A site built mostly from helices and loops poses a mixed chemical problem: a binder has to cover small hydrophobic side chains while finding partners for the charges and exposed backbone groups between them. The site considered here lies on the Activator of Hsp90 ATPase homologue 1/2-like C-terminal domain-containing protein from Rhodococcus, and the binder is an antibody Fv. Every structure and binding effect described here is computed, not measured.

Target sequence: MDASSSITRTVVVNAPRSAVWAAITDPDKISQWFGQRTSLDLSVGGKAAFTWDEHGTARAVVTEVDEPNTFGFRWAADMDADPVIGNSTLVRFTLSEHASGTELTVVETGFDTLDRDVADQKRAREGNVQGWHAELDELVAYLHGVKA

Starting design: VH: EVQLQQSGPELVQPGASVKISCKTSGYPLVFLRIHWVKQSHGKSLEWIGGIRAKYGRTSYKQSFKDKATLTVDKSSSTAYMELNSLTSEDSAVYYCATTTFYYWGQGTLVTVSA VL: DILLTQSPAILSVSPGERVSFSCRASQSVSGFLHWFQQRINGSPRLLIEYASTLASGIPSRFSGSGSGTDFTLTINSVESEDIADYYCQQSKNEPRTFGSGTKLEIK

Backbone model:
Amino acid sequence: MDASSSITRTVVVNAPRSAVWAAITDPDKISQWFGQRTSLDLSVGGKAAFTWDEHGTARAVVTEVDEPNTFGFRWAADMDADPVIGNSTLVRFTLSEHASGTELTVVETGFDTLDRDVADQKRAREGNVQGWHAELDELVAYLHGVKA
Amino acid sequence: EVQLQQSGPELVQPGASVKISCKTSGYPLVFLRIHWVKQSHGKSLEWIGGIRAKYGRTSYKQSFKDKATLTVDKSSSTAYMELNSLTSEDSAVYYCATTTFYYWGQGTLVTVSA
Amino acid sequence: DILLTQSPAILSVSPGERVSFSCRASQSVSGFLHWFQQRINGSPRLLIEYASTLASGIPSRFSGSGSGTDFTLTINSVESEDIADYYCQQSKNEPRTFGSGTKLEIK
């Protein structure tokens, strides 16, 4: 796996693993940090949809559920499209114990499988690097709040 | 330091509306959720609803869906709650609070005259 | 809606005594249980989040414990400034709900 075709980002959340798990798998909680509306059938093969009103809906199919440790889905690279091979990437959240709470790692792979030229694959990856940085900061703020 | 400054006390007639403000300082409102809480005299705290400032998305306790309207004005860093069709049962202190209730406003007393 | 039952309604203790506040949920809230202090004429103040995590600036004499449905707030050695009402709140499900409160009095 070429590092330039994947994203890995780790944050530590000062919250118990069960709280972080709920925040990434309960659609009412997901919509508090990740877009504005969420539908999610939390089972392998279940459908998911994450909506940003200004951008559209990211449609996904759930690929892994191992509560409270692993949640994964394949989502379309283009808004409002169904995820299939060639237009989608694989996202995987992993939770582990940390001395000050929970360690959350997101991995997204498969940018090199998109039916686009290499420059556009790279641009898609770079956009999602920035997106995960921003969204994971919102997740941490959602669970910790603003502290002095 | 994050601070939430609420508008002053309101004395209103039954059937009127009131709009309470909650001005944030010390942190950009766009990154916050603002919750609203009712506390009637001698009674516990009751969550009314919350608003995600970035998108204006609201959620409400069922009993308040037709009573309260939550909004934000990003340019003034102010969240608002409007209470309509006031009755004596709406007389209370109303608080705003941040995402995890770490910071609270000072409270706004609303008195609905009989 | 998840009902939070606090008991007793009033605790009356002498300065320096250890005191415990009980909060019981009508269904599991996992660790999504928080504690607040409210002094007379004041706004609520966060003491404990996620059952046992002490909020910034809160004295170490405060602690929280419990999981699932049964939660406890403890003051190891009560001081006069601790005269207040104490509330639990759950954030597991919307609507967020608060307990009815326990009033702490100092003899």

Binder residues carry the prefix H: or L: for the heavy or light chain and are numbered sequentially along each. Residues without a prefix belong to the target.

In the starting model, the heavy chain directs basic side chains toward Q32, Q36 and E138 and lays tyrosines against the target's C-terminal tail. The light chain brings aromatic rings to a patch formed by A15, P16, A19, A22 and L143. This design is the first running best.

## Variant 1: H:Y55→K

With H:Y55→K in CDR-H2, predicted affinity decreases. The tyrosine rests against Q36, whereas the lysine variant cannot be placed reliably on the target. Losing the ring's flat surface may be responsible, as may adding a positive charge to a loop that already holds H:R52, H:K54 and H:R57.

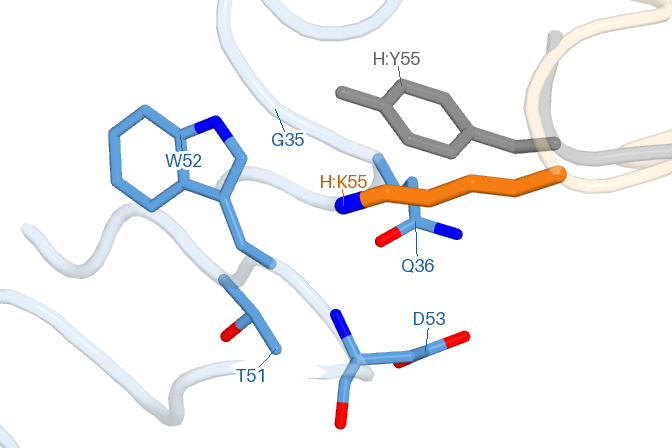
H:Y55→K is overlaid on the earlier design's pose, with the old side chain gray, the new one orange and target residues, including G35, Q36 and D53, blue. Only one of the repeated predictions is pictured each time, with dashes for its possible hydrogen bonds; a bond that most other predictions lack is treated as absent in the text.

## Variant 2: H:Y27→Q

The CDR-H1 replacement H:Y27→Q is expected to reduce affinity. The original ring lies against V146 in the target's tail, and no dependable binding geometry emerges with glutamine. A flexible, polar amide is plausibly a poorer cover for the methyl groups of valine.

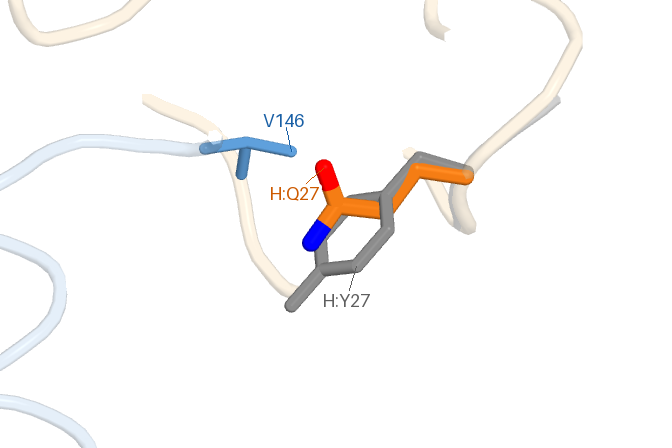
H:Y27→Q is shown beside V146, using the earlier design's pose.

## Variant 3: H:Y27→L

H:Y27→L gives a poorer predicted binder than the running best. Leucine could in principle replace the tyrosine as a nonpolar partner for V146, but the modelled complex is too uncertain to show any such contact. The outcome suggests that hydrophobic character alone is not enough here.

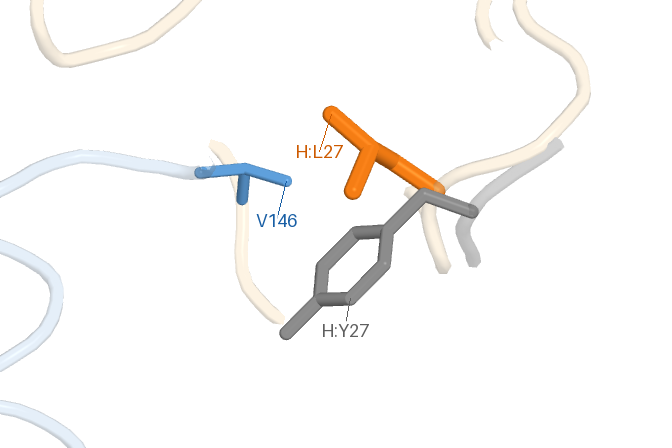
H:Y27→L is superimposed on the earlier pose, with V146 drawn.

## Variant 4: H:Y27→D

Computed binding goes down with H:Y27→D. The ring that meets V146 gives way to a short carboxylate, and the variant has no trustworthy placement. Aspartate is costly to strip of water, and a valine side chain would offer it nothing in return.

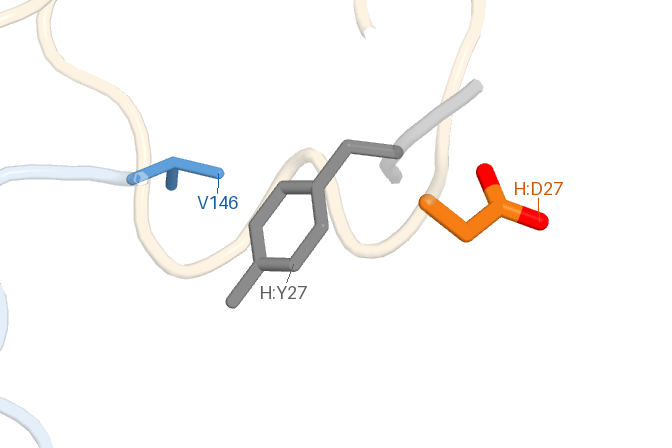
H:Y27→D and V146 appear in the pose of the earlier design.

## Variant 5: H:Y27→V

The variant carrying H:Y27→V is expected to be a weaker binder. Its arrangement on the target is unresolved, so it is unknown whether the shorter side chain reaches V146 as tyrosine does. Since amide, acidic and aliphatic replacements all fall short, the position probably depends on something particular to tyrosine, such as its reach, its flat ring or its support of the loop.

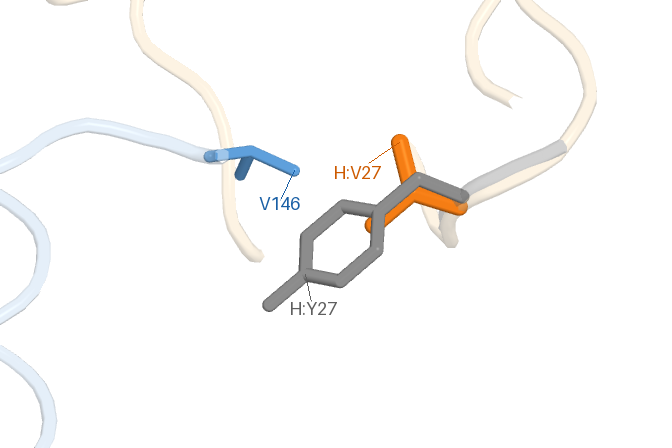
H:Y27→V is laid onto the earlier pose next to V146.

## Variant 6: H:R57→Y

Predicted affinity decreases when H:R57→Y is made in CDR-H2. The arginine forms a hydrogen bond with the backbone of Q36, while the tyrosine variant yields no complex certain enough to interpret. A rigid phenol may be unable to approach that backbone as a long, flexible donor can. The starting design remains the running best.

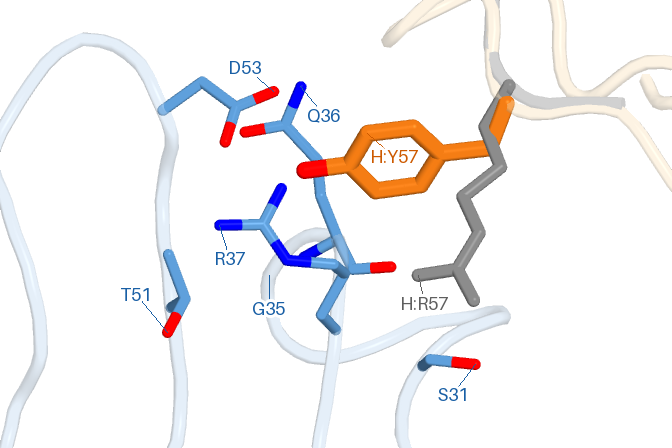
H:R57→Y is placed in the earlier pose, among target residues including G35, Q36, R37 and D53.

## Variant 7: L:K92→F

With L:K92→F in CDR-L3, predicted affinity increases. The lysine engages K29 through a hydrogen bond from its own backbone. Phenylalanine preserves that bond and also settles against K29. A likely reading is that the ring covers the hydrocarbon stem of the target lysine, while an unfavorable pairing of positive charges disappears.

Some heavy-chain contacts lapse: the bond from H:R52 to the G35 backbone, and the packing of H:Y55 with Q36 and of H:T100 with G145. Even so, the variant becomes the running best, and L:F92 is carried forward.

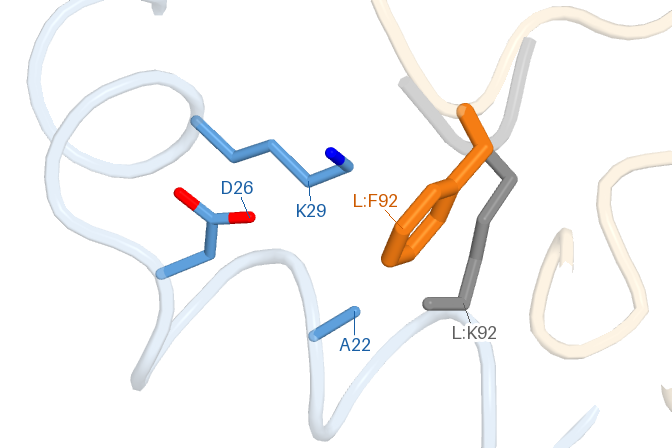
L:K92→F is shown with target residues A22, D26 and K29.

## Variant 8: L:G31→A

L:G31→A, in CDR-L1, is expected to enhance affinity. Glycine has no persistent contact with the target, and the added methyl group only grazes P16 and S18. So light a touch may not be the whole explanation, since alanine also restricts the backbone and could steady the loop that carries L:F32. The replacement joins L:F92 in the running best.

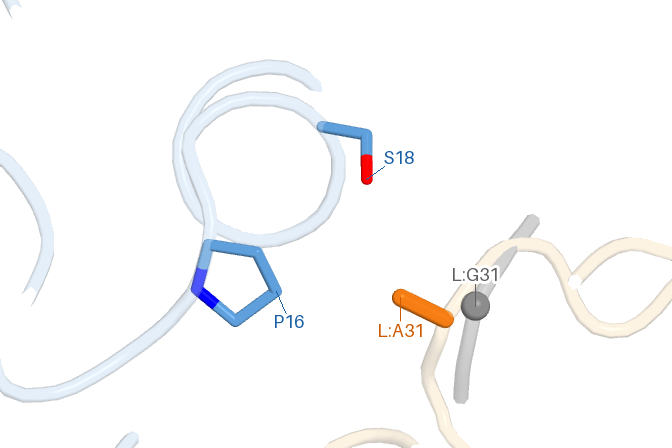
L:G31→A appears alongside P16 and S18.

## Variant 9: L:S30→D

At the neighboring position, L:S30→D makes a poorer predicted binder. Serine brushes S18, and aspartate brushes both S18 and A22, neither of which offers a countercharge. Elsewhere H:R52 gains packing with Q32 and hydrogen bonds to the backbone of S31 and G35, while H:T99 loses contact with G145. These mixed changes do not clearly explain the result, although an unpaired charge at the rim could contribute. Serine stays.

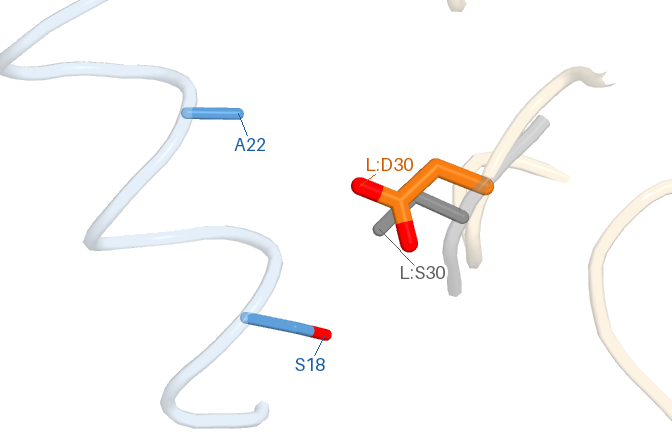
L:S30→D is drawn with S18 and A22.

## Variant 10: L:S56→W

Computed binding goes down with L:S56→W in CDR-L2. Neither serine nor tryptophan makes lasting contact with the target, so the large ring adds no steady interface of its own. In the heavy chain, H:R33 gains packing against Q32 and H:T99 parts from G145. The contacts leave the cause unclear, and the running best is unchanged.

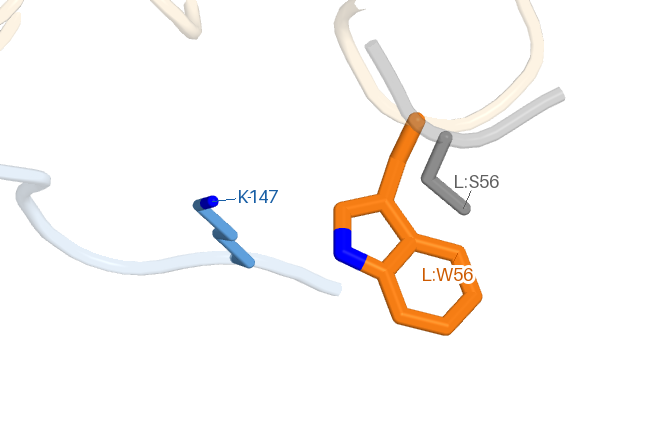
L:S56→W is shown together with K147.

## Variant 11: H:T99→S

The variant with H:T99→S in CDR-H3 is expected to be a stronger binder. In the running best, threonine sits against G145; serine instead forms a hydrogen bond with the backbone of A141. Both residues carry a hydroxyl, but shedding the methyl branch may let it turn toward the end of the target helix.

The surroundings shift as well. H:Y27 gains a hydrogen bond to the K147 backbone, and E138 exchanges its salt bridge with H:K54 for one with H:R33, with H:Y55 now lying against the glutamate. H:V2 and H:L32 lose their contacts with V146. The benefit may come from this wider rearrangement as much as from the serine's own bond. H:S99 is carried forward with L:A31 and L:F92.

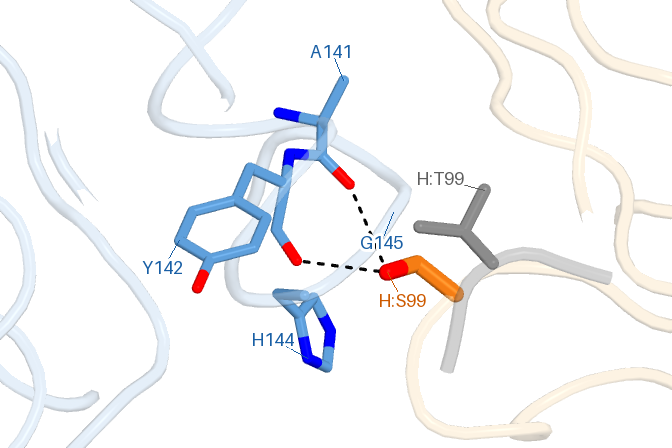
H:T99→S is shown amid A141, Y142, H144 and G145.

## Variant 12: L:Y50→F

Predicted affinity decreases sharply with L:Y50→F in CDR-L2. Tyrosine covers A15, P16 and A19 and forms a hydrogen bond with the backbone of L143. Phenylalanine covers the same residues and touches L143, but the bond is gone. Elsewhere, H:Y27 loses its bond to the K147 backbone and H:Y102 comes to lie against K147.

The side chains differ only by a hydroxyl, so this comparison points to that group as an anchor. A hydrogen bond sheltered among nonpolar residues can fix a ring's position in a way that packing alone may not.

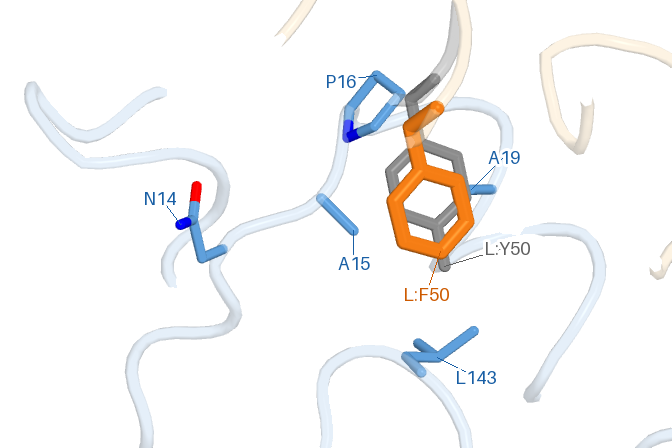
L:Y50→F is drawn with N14, A15, P16, A19 and L143.

## Variant 13: H:Y102→L

H:Y102→L, in CDR-H3, is expected to reduce affinity. The tyrosine leans on H144 in the running best, whereas leucine finds no regular partner. H:T100 takes up contact with H144 and bonds to its backbone, apparently without making up the difference. A flat aromatic ring probably suits the histidine better than a shorter, branched chain does.

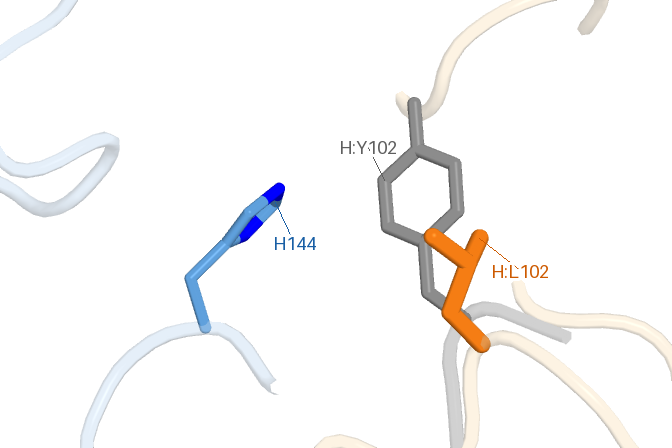
H:Y102→L appears with target residue H144.

## Variant 14: L:A31→S

Computed binding is essentially unchanged by L:A31→S in CDR-L1. Alanine's glancing contacts with P16 and S18 give way to a hydrogen bond with S18. Such a bond may merely replace those that the partners would otherwise make with water, leaving little net gain. The running best keeps alanine.

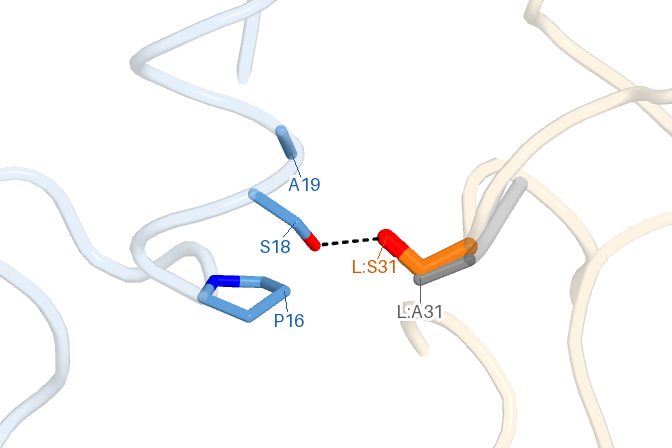
L:A31→S is shown near P16, S18 and A19.

## Variant 15: H:R33→Y

The CDR-H1 replacement H:R33→Y produces a far poorer predicted binder. Arginine forms a salt bridge with E138, bonds to the backbone of Q32 and E138, and lies along A141 and Y142. Tyrosine manages only a faint touch on Q32. H:T100 takes over from H:Y102 at H144, and L:Y50 gains packing with L143.

The size of the loss is consistent with arginine linking separate stretches of the target through its charge, donors and length, a combination that a neutral ring cannot supply. H:R33 is retained.

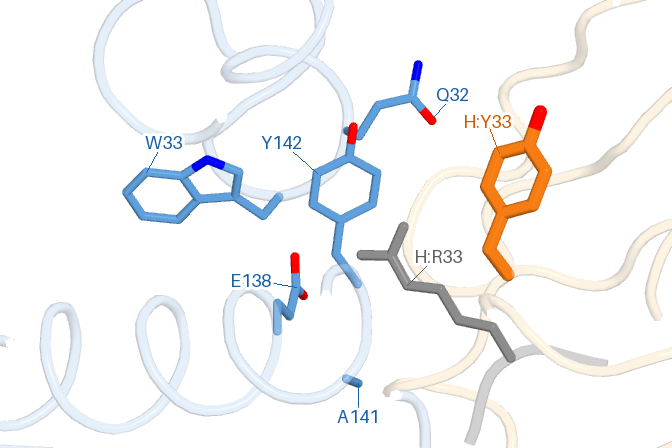
H:R33→Y is drawn among Q32, W33, E138, A141 and Y142.

## Variant 16: L:Y50→L

With L:Y50→L in CDR-L2, the Fv is expected to be a much weaker binder. Leucine lacks both the ring that covers A15, P16 and A19 and the hydroxyl that reaches the L143 backbone. Its own contacts cannot be read, because the variant has no well-defined position on the target. Like the phenylalanine result, this suggests that a purely hydrophobic side chain is insufficient here.

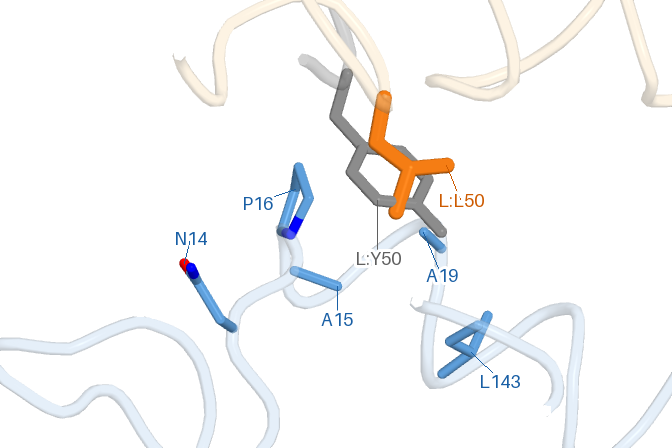
L:Y50→L is overlaid on the earlier pose, with N14, A15, P16, A19 and L143.

## The resulting design

The best design overall combines L:K92→F, L:G31→A and H:T99→S. It is a far better predicted binder than the starting Fv, and its interface is modelled with confidence.

Final design: VH: EVQLQQSGPELVQPGASVKISCKTSGYPLVFLRIHWVKQSHGKSLEWIGGIRAKYGRTSYKQSFKDKATLTVDKSSSTAYMELNSLTSEDSAVYYCATSTFYYWGQGTLVTVSA VL: DILLTQSPAILSVSPGERVSFSCRASQSVSAFLHWFQQRINGSPRLLIEYASTLASGIPSRFSGSGSGTDFTLTINSVESEDIADYYCQQSFNEPRTFGSGTKLEIK

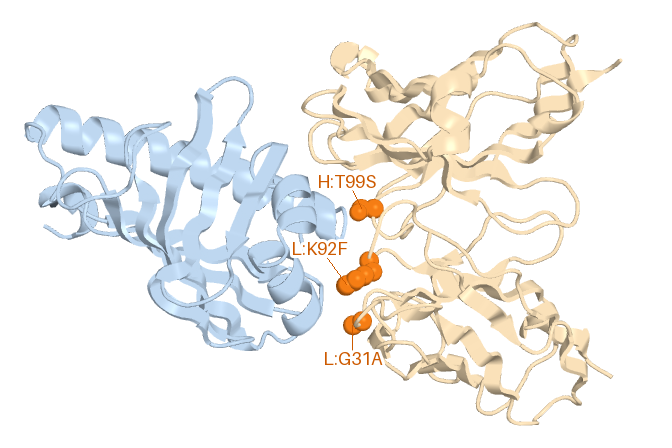
The whole final complex is shown with the target pale blue, the binder pale orange and the side chains that differ from the start as orange spheres.

## What the target asks of a binder

The predictions favor side chains that combine packing with a hydrogen bond to the target's backbone. The clearest cases are tyrosine at L:50, spanning A15, P16 and A19 while bonding to L143, and arginine at H:33, joining Q32 to E138 and pairing with the glutamate's charge. The replacements tried at these positions bring the largest predicted losses.

Around them, the models prefer tyrosines at H:27, H:55 and H:102, which in the final complex face V146, E138 and H144 respectively, and arginine at H:57 beside Q36. They favor phenylalanine over lysine at L:92 next to K29, and serine over threonine at H:99 next to the A141 backbone. At L:31 a small side chain is preferred to glycine, with alanine and serine serving about equally.

The same predictions argue against trading interface tyrosines for aliphatic or flexible polar residues, exchanging the arginines at H:33 and H:57 for tyrosine, or removing the hydroxyl at L:50. They also discourage an acid at L:30 and a bulky ring at L:56, where neither finds a complementary partner on the target.